# Fitting a minibinder to a bacterial AraC/XylS-type protein

The site on this bacterial HTH AraC/XylS-type domain-containing protein poses a problem of mixed chemistry. Aromatic and aliphatic side chains lie among arginines, histidines and glutamates, so a binder must cover greasy surface without stranding the polar groups beside it.

Target sequence: MSHLPSNTEMEKAYLTRDASYDGVFFLGVRTTAIFCRPTCPARKPLPKNVEYFPTAQSALHAGYRPCKRCHPLEPVDRPAWASQLLAEIERDPTARLTDIDLKARGIDPATVRRFFLRRYGMTFQAFNRARRLAWALQRVQEGAELDSVVFESGYGSHSGFREAFQRAFGEPPGRRRGARQGGT

Starting binder, 66 residues: MKEVDKFFDELFPGSGFKGKSLRNRFILYRYLKKEGYSFVEILEILSSFDDEEIEEILKNLEKRNR

A model of the two together, with the target as the first chain:
Amino acid sequence: MSHLPSNTEMEKAYLTRDASYDGVFFLGVRTTAIFCRPTCPARKPLPKNVEYFPTAQSALHAGYRPCKRCHPLEPVDRPAWASQLLAEIERDPTARLTDIDLKARGIDPATVRRFFLRRYGMTFQAFNRARRLAWALQRVQEGAELDSVVFESGYGSHSGFREAFQRAFGEPPGRRRGARQGGT
Amino acid sequence: MKEVDKFFDELFPGSGFKGKSLRNRFILYRYLKKEGYSFVEILEILSSFDDEEIEEILKNLEKRNR
Repeated sequence: MSHLPSNTEMEKAYLTRDASYDGVFFLGVRTTAIFCRPTCPARKPLPKNVEYFPTAQSALHAGYRPCKRCHPLEPVDRPAWASQLLAEIERDPTARLTDIDLKARGIDPATVRRFFLRRYGMTFQAFNRARRLAWALQRVQEGAELDSVVFESGYGSHSGFREAFQRAFGEPPGRRRGARQGGT
Repeated sequence: MKEVDKFFDELFPGSGFKGKSLRNRFILYRYLKKEGYSFVEILEILSSFDDEEIEEILKNLEKRNR
């Protein structure tokens, strides 16, 4: 079981943004419902408004949201290449980075595979497929045209996309958006 | 919703999600995405918790952010 430093120690650490405590504890700010790492650059909360957690997971379970400035879910030991790769993917929801693309960037695909399997339980390519599909689903639910979403998501056909969507939601996206129709 | 369960198994392989659990995870995904979190942050959350914990997180997020 994780244990916390003393309240006095944790208070001093976040008030001084002591980096040696990154990953050791997190602070939940009651007034905003956000949790941070001790080194967060945002304004320091008053100690009376702070709840401490040994893990980001425990803060999440208590209902705090991750801070968007200090990104407390980001592991302290994440390699620079991984941070750069994830940032690229986030900027371009349709990005596909094959092993050839990784090698062109000087990144060993085997290293990427091991990192993603260890950290996320899936290969980098599986992670990318899941990301593109999740993005596509969100766009359709927001009213985007099905043809545009399928094409932008990197699916090669409407039937492939429709099958995945139908398994998930039970009706083709075009039918739900355009008119009531008989469905499965 | 069996089709939803199968669909989200592609998103979160090896997690063993069920229909209700998959809906809860999708709801949490959408909530966090709407709040501006990255897919990686959301995946970190979803892969860290079992189905009962996800349900509690949804409930606690609603309470704390009223």

All structures and binding effects here are computed estimates that only experiment could confirm. Every swap is made in the binder, and the partners it touches belong to the target. Each trial modifies the running best and is compared with it.

## 1. Glu44Ser and Leu61Tyr

The binder's Glu44 forms a salt bridge with the target's Arg119, and its Leu61 rests on Gly63. The swaps are predicted to render the binder neither more nor less potent, and the starting design stays.

Ser44 hydrogen-bonds to Arg119, while Tyr61 lies against Arg65. A neutral partner may be enough for Arg119.

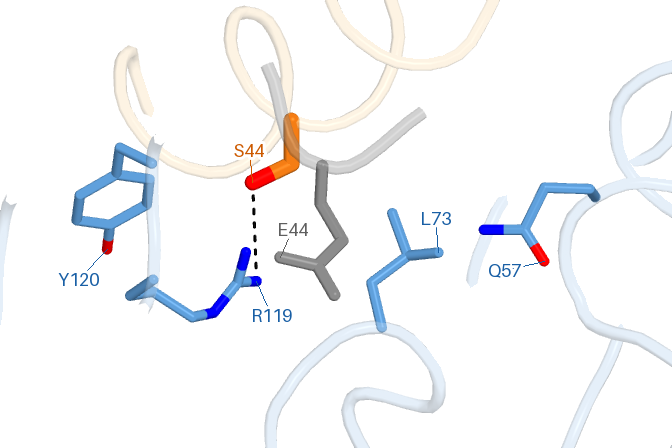
Glu44Ser near target Arg119 and Tyr120, with the old side chain gray, the new one orange and target residues blue. These views use one predicted model apiece and draw its polar contacts as dashes; the discussion ignores those that don't recur across predictions.

## 2. Glu10Asn and Phe39Met

Glu10 has no lasting partner. Phe39 sits against the target's Phe127, Ala130, Arg131 and Ala134, its backbone hydrogen-bonded to Glu90. The predicted call on this pair is reduced binding, and it is set aside.

Asn10 grazes Met122 as the binder moves. Met39 loses both alanines, suggesting that a flexible chain covers this patch less well than a flat ring.

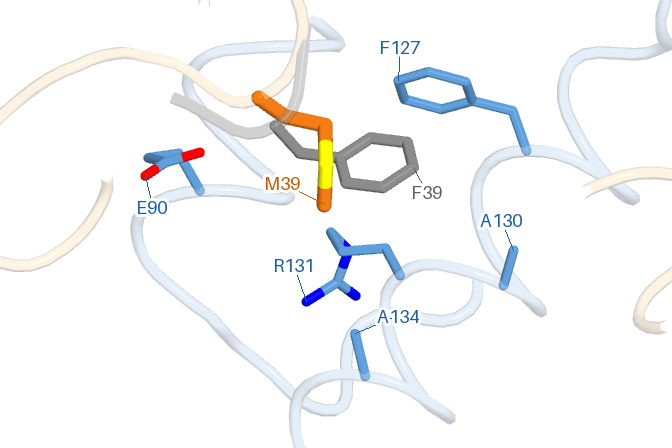
Phe39Met with target Glu90, Phe127, Ala130, Arg131 and Ala134.

## 3. Phe26Tyr and Phe39Glu

Phe26 makes no regular contact, while Phe39 occupies the patch around the target's Phe127. Assuming the binder acquires both swaps, the complex is expected to be less stable, so neither is kept.

Tyr26 reaches Ala134 and Leu137. Glu39, however, leaves Phe127 and the alanines and puts negative charge near Glu90. Lost packing and repulsion probably both contribute.

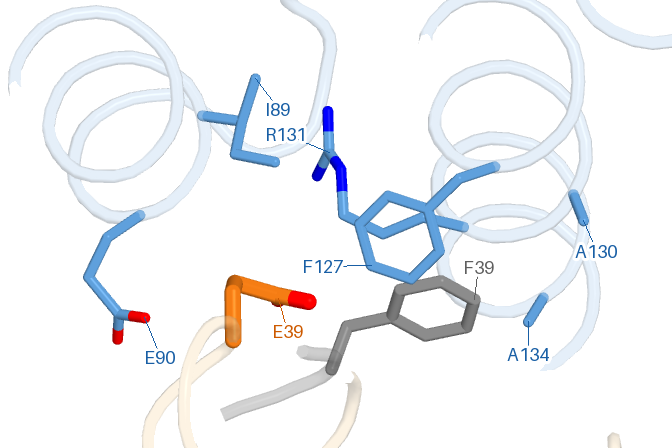
Phe39Glu with target Glu90, Phe127 and Arg131.

## 4. Phe49His and Leu61Ile

Phe49, in a binder loop, lies on the target's Gln57 and Leu60, and Leu61 touches Gly63. These swaps greatly weaken predicted affinity and are dropped.

No reliable bound arrangement emerges, so there are no contacts to explain the loss or divide the blame.

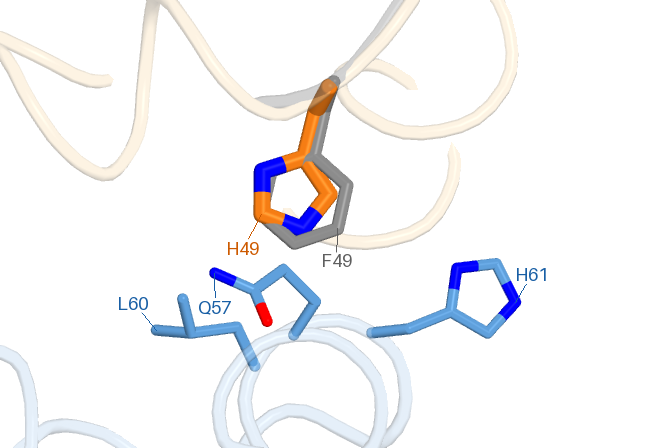
Phe49His with target Gln57, Leu60 and His61.

## 5. Glu41Arg and Phe49Leu

Glu41 hydrogen-bonds to the target's His71 and leans on Leu73; Phe49 covers Gln57 and Leu60. Here the pair lowers computed affinity sharply and is discarded.

Again the binder cannot be placed with confidence. Reversing the charge beside His71 is a plausible cause, but the effect of Leu49 cannot be separated from it.

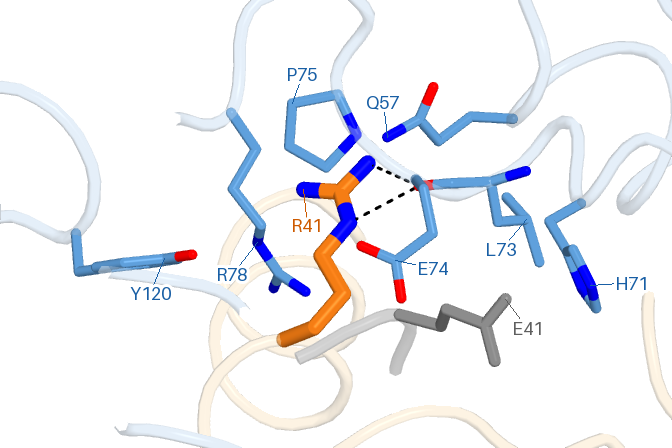
Glu41Arg with target His71, Leu73, Glu74 and Arg78.

## 6. Glu35Asn and Leu43Met

Glu35 makes a backbone hydrogen bond to the target's Lys68, and Leu43 nestles against Met122 and Phe127. The swaps render the binder more potent in prediction, and this design becomes the running best.

Both new residues keep the old partners, but the binder resettles. Its Phe26 gains Ala168, Arg30 gains Phe169 and Glu44 hydrogen-bonds to Tyr120, while Val40 leaves Tyr120 and Phe127. The benefit may come from this new seating, and neither swap can claim it alone.

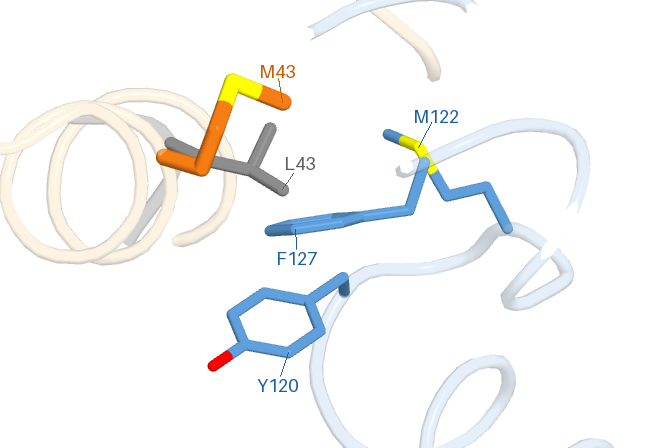
Leu43Met with target Tyr120, Met122 and Phe127.

## 7. Phe7Trp and Leu11Ala

In the running best, Phe7 meets the target's Leu133 and Tyr155, and Leu11 meets Ala130. The predicted call is essentially unchanged binding, and the swaps are not adopted.

Neither new residue holds a steady contact, which suggests that these first-helix positions contribute little.

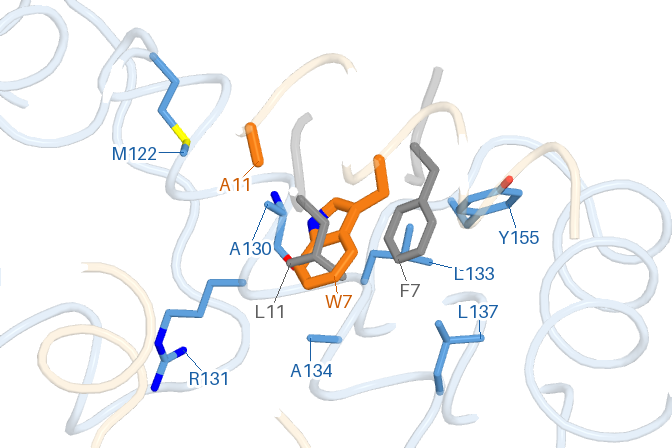
Phe7Trp and Leu11Ala with target Ala130, Leu133 and Tyr155.

## 8. Phe8Ser and Phe49Tyr

Phe8 contacts the target's Ala164 and Arg167, and Phe49 contacts Gln57 and Leu60. With both swaps, the modelled complex is far less stable, so the running best stands.

Ser8 loses its hold, whereas Tyr49 keeps both partners. Removing the ring at 8 may be costly, or the added hydroxyl at 49 may fit poorly; the contacts do not settle which.

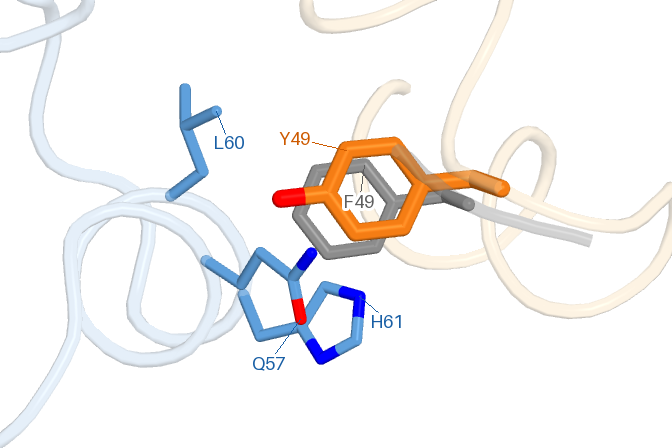
Phe49Tyr with target Gln57, Leu60 and His61.

## 9. Tyr37Phe and Val40Ser

Tyr37 lies along the target's Pro66 and Lys68 and hydrogen-bonds to the Pro66 backbone. Val40 touches Leu86 and Glu90, with a backbone hydrogen bond to the latter. The pair severely weakens predicted affinity and is left behind.

Phe37 keeps the packing without the hydrogen bond. Ser40 touches Leu86 and Tyr120, and the binder's repositioning undoes the gains of trial 6. A small polar residue may suit that greasy spot poorly, though this swap is not tested alone.

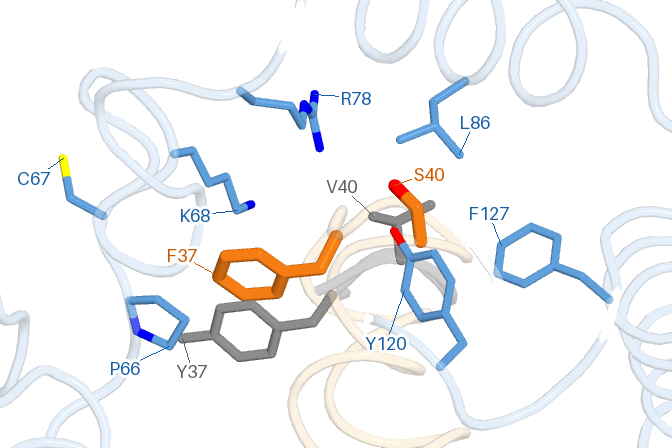
Val40Ser and Tyr37Phe with target Pro66, Lys68, Leu86 and Tyr120.

## 10. Pro13Leu and Arg64Trp

Pro13 touches the target's Met122. Arg64 lies against Ala33, Gly63 and Tyr64, hydrogen-bonding to Tyr64 and the Ala62 backbone. Together the swaps lower computed affinity and are not retained.

Leu13 only brushes Tyr120 and Gly121. Trp64 makes its own contacts, including hydrogen bonds with Gly63 and Arg65, but binder residues Ile57, Leu61 and Asn65 lose theirs. The bulky indole probably disturbs the fit of the last helix.

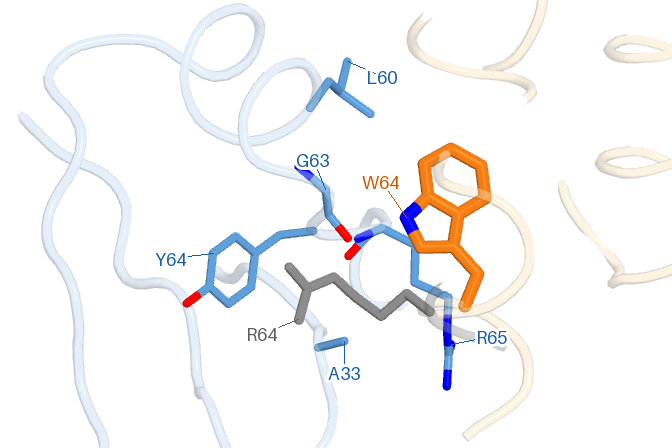
Arg64Trp with target Ala33, Gly63, Tyr64 and Arg65, the old binder laid onto the new pose.

## 11. Phe7Met and Arg30Ile

Phe7 rests on the target's Leu133 and Tyr155, and Arg30 on Phe169. The swaps leave the binder about as potent by prediction, and the running best is unchanged.

Met7 moves to Val140 and Ile30 to Gln141, while the binder's Leu11 finds Leu146, Phe161 and Arg162. This region seems to accept several comparable arrangements.

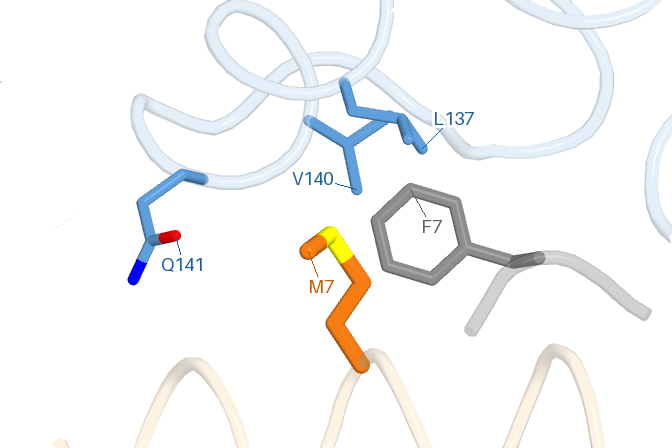
Phe7Met with target Leu137, Val140 and Gln141, the old binder laid onto the new pose.

## 12. Phe39Leu and Leu61Pro

Phe39 spans the target's Phe127, Ala130, Arg131 and Ala134, and Leu61 meets Gly63. The predicted call is greatly reduced binding, and both swaps are dropped.

The binder docks differently. Leu39 misses both alanines, as methionine and glutamate do. Pro61 loses contact and, lacking an amide hydrogen, may also distort its helix.

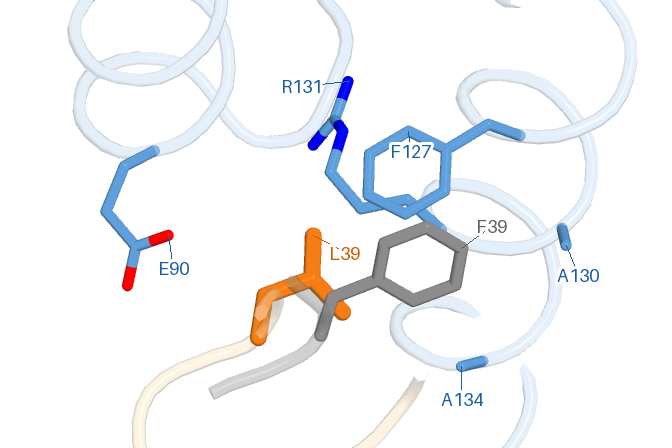
Phe39Leu with target Phe127, Ala130, Arg131 and Ala134.

## 13. Val4Leu and Glu41Gln

Val4 touches the target's Glu163, while Glu41 engages His71 and Leu73. Should the binder acquire these swaps, the complex is expected to be much less stable, so they go no further.

Leu4 has no steady partner. Gln41 keeps the His71 hydrogen bond but loses Leu73. Like arginine in trial 5, it removes the carboxylate, hinting that negative charge matters here.

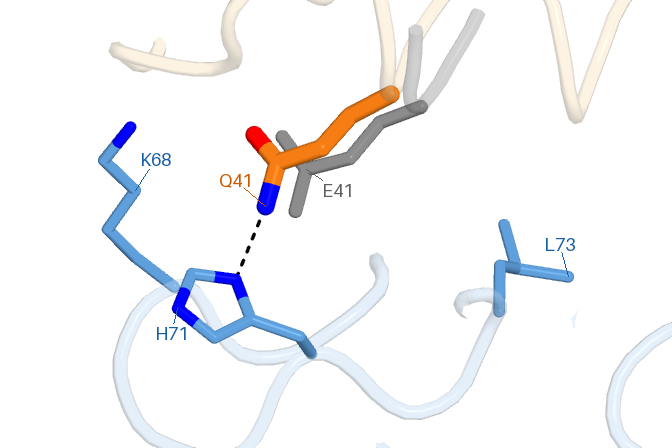
Glu41Gln with target Lys68, His71 and Leu73.

## 14. Val4Tyr and Pro13Leu

Val4 sits against the target's Glu163 and Pro13 against Met122. This combination leaves predicted affinity roughly as it is and is not carried forward.

Both positions lose contact, and the binder trades interactions elsewhere. That tolerance points toward Glu41Gln as the main liability in trial 13, and Arg64Trp in trial 10.

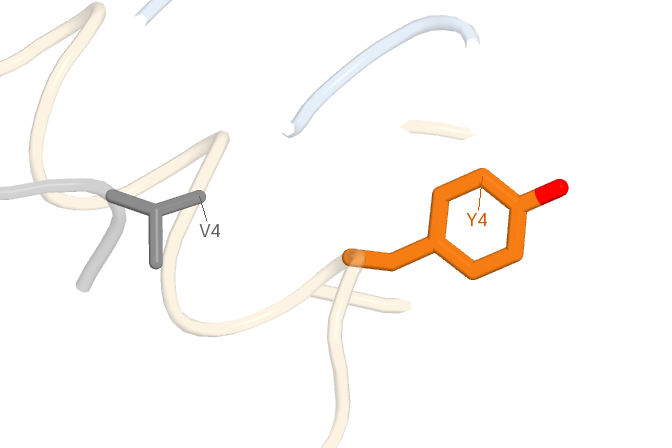
Val4Tyr, with the old binder laid onto the new pose and no target residue near enough to draw.

## 15. Val4Gly and Phe7Met

Val4 contacts the target's Glu163, and Phe7 contacts Leu133 and Tyr155. The pair keeps computed affinity about level, and the running best holds.

Gly4 skims the surface near Glu163, while Met7 meets Tyr155, Gly160 and Phe161. Neither position appears to need its original side chain.

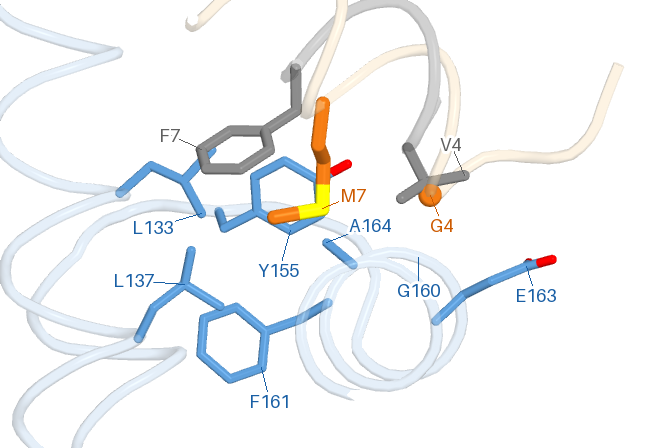
Phe7Met and Val4Gly with target Tyr155, Gly160, Phe161 and Glu163.

## 16. Tyr37Thr and Phe49Asn

Tyr37 lies on the target's Pro66 and Lys68, hydrogen-bonded to the Pro66 backbone, and Phe49 covers Gln57 and Leu60. The swaps are predicted to render the binder more potent, making this the new running best.

Asn49 hydrogen-bonds to Gln57 and His61, and its compact amide may suit them better than a ring does. Thr37 keeps only Pro66 packing, so the hydrogen bond also lost in trial 9 seems dispensable. In the adjusted complex, the binder's Ser38 bonds to Glu74 and its Asn35 moves from Lys68 to Arg65. The credit belongs to the pair.

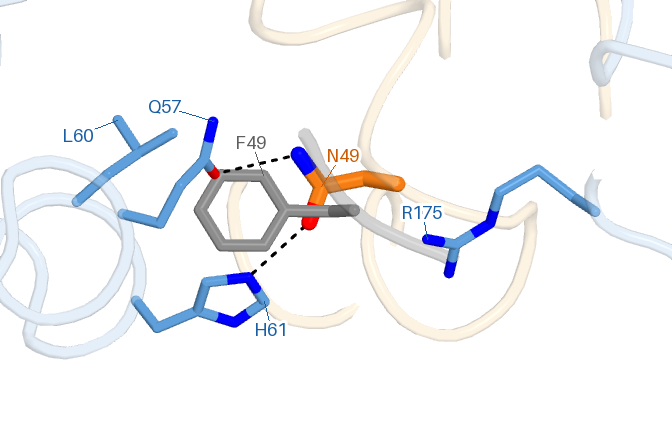
Phe49Asn with target Gln57, Leu60, His61 and Arg175.

## 17. Ser15Met and Leu22Val

Ser15 has no consistent partner, and Leu22 touches the target's Phe165, Gln166 and Phe169. The predicted call is no appreciable change in binding, and the swaps are not kept.

Met15 stays unengaged and Val22 retains only Phe169, suggesting that leucine's extra reach adds little.

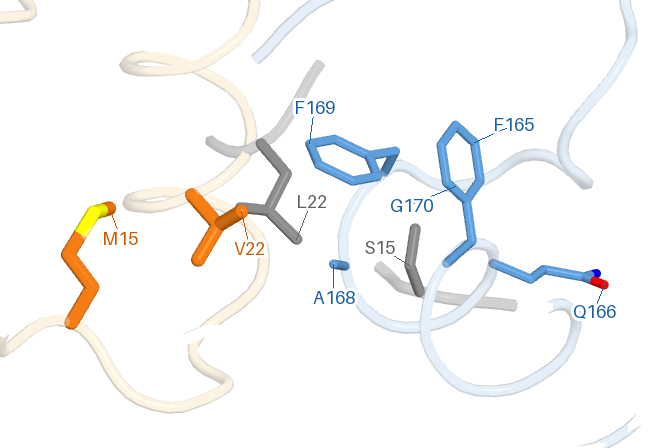
Leu22Val and Ser15Met with target Phe165, Gln166 and Phe169.

## 18. Leu22Val and Asn49Leu

Leu22 lies against the target's Phe165, Gln166 and Phe169, while Asn49 hydrogen-bonds to Gln57 and His61. Given both swaps, the modelled complex is far less stable, and the running best remains.

Val22 now loses steady contact, and Leu49 merely rests on Gln57. Since Val22 is tolerated in trial 17, the likelier cause is the loss of Asn49's hydrogen bonds, which the similarly sized leucine cannot make.

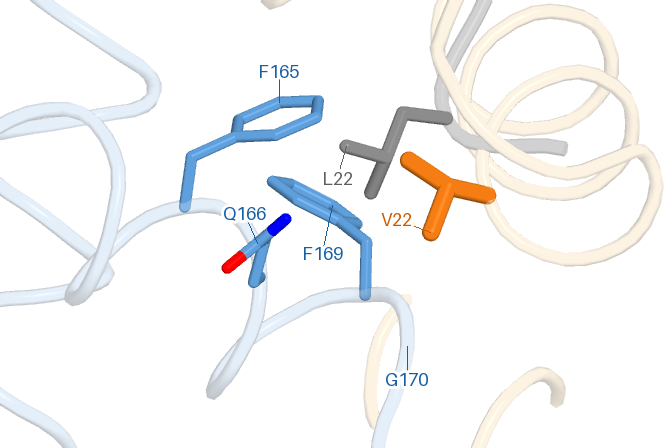
Leu22Val with target Phe165, Gln166 and Phe169.

## What this target wants

The best design overall comes from trial 16 and carries Glu35Asn, Tyr37Thr, Leu43Met and Phe49Asn. It is predicted to bind far better than the start, with a confidently modelled interface.

Final binder: MKEVDKFFDELFPGSGFKGKSLRNRFILYRYLKKNGTSFVEIMEILSSNDDEEIEEILKNLEKRNR

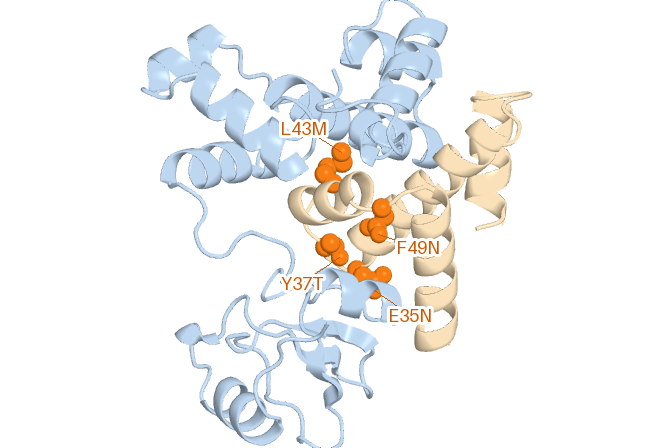
The whole final complex, with the target pale blue, the binder pale orange and side chains that differ from the start as orange spheres.

The predictions favor a hydrophobic center on the binder's third helix: phenylalanine at 39 against the target's Phe127, Ala130 and Arg131, valine at 40 against Leu86 and Tyr120, and methionine at 43 against Met122 and Phe127. Around it they favor specific polar partners: glutamate at 41 for His71, asparagine at 49 for Gln57 and His61, and arginine at 64 for Ala62 and Tyr64. Asparagine at 35 and threonine at 37 fit beside the target's Arg65 and Pro66. Binder positions 4, 7, 11, 13 and 15 appear forgiving.

The predictions argue against giving up the ring at 39 or the carboxylate at 41, and against tryptophan at 64, leucine at 49 or, less surely, serine at 40 and proline at 61. Polarity alone may not suffice at 49, since the histidine and tyrosine designs also fare poorly. Because all swaps come in pairs, each of these preferences remains an inference.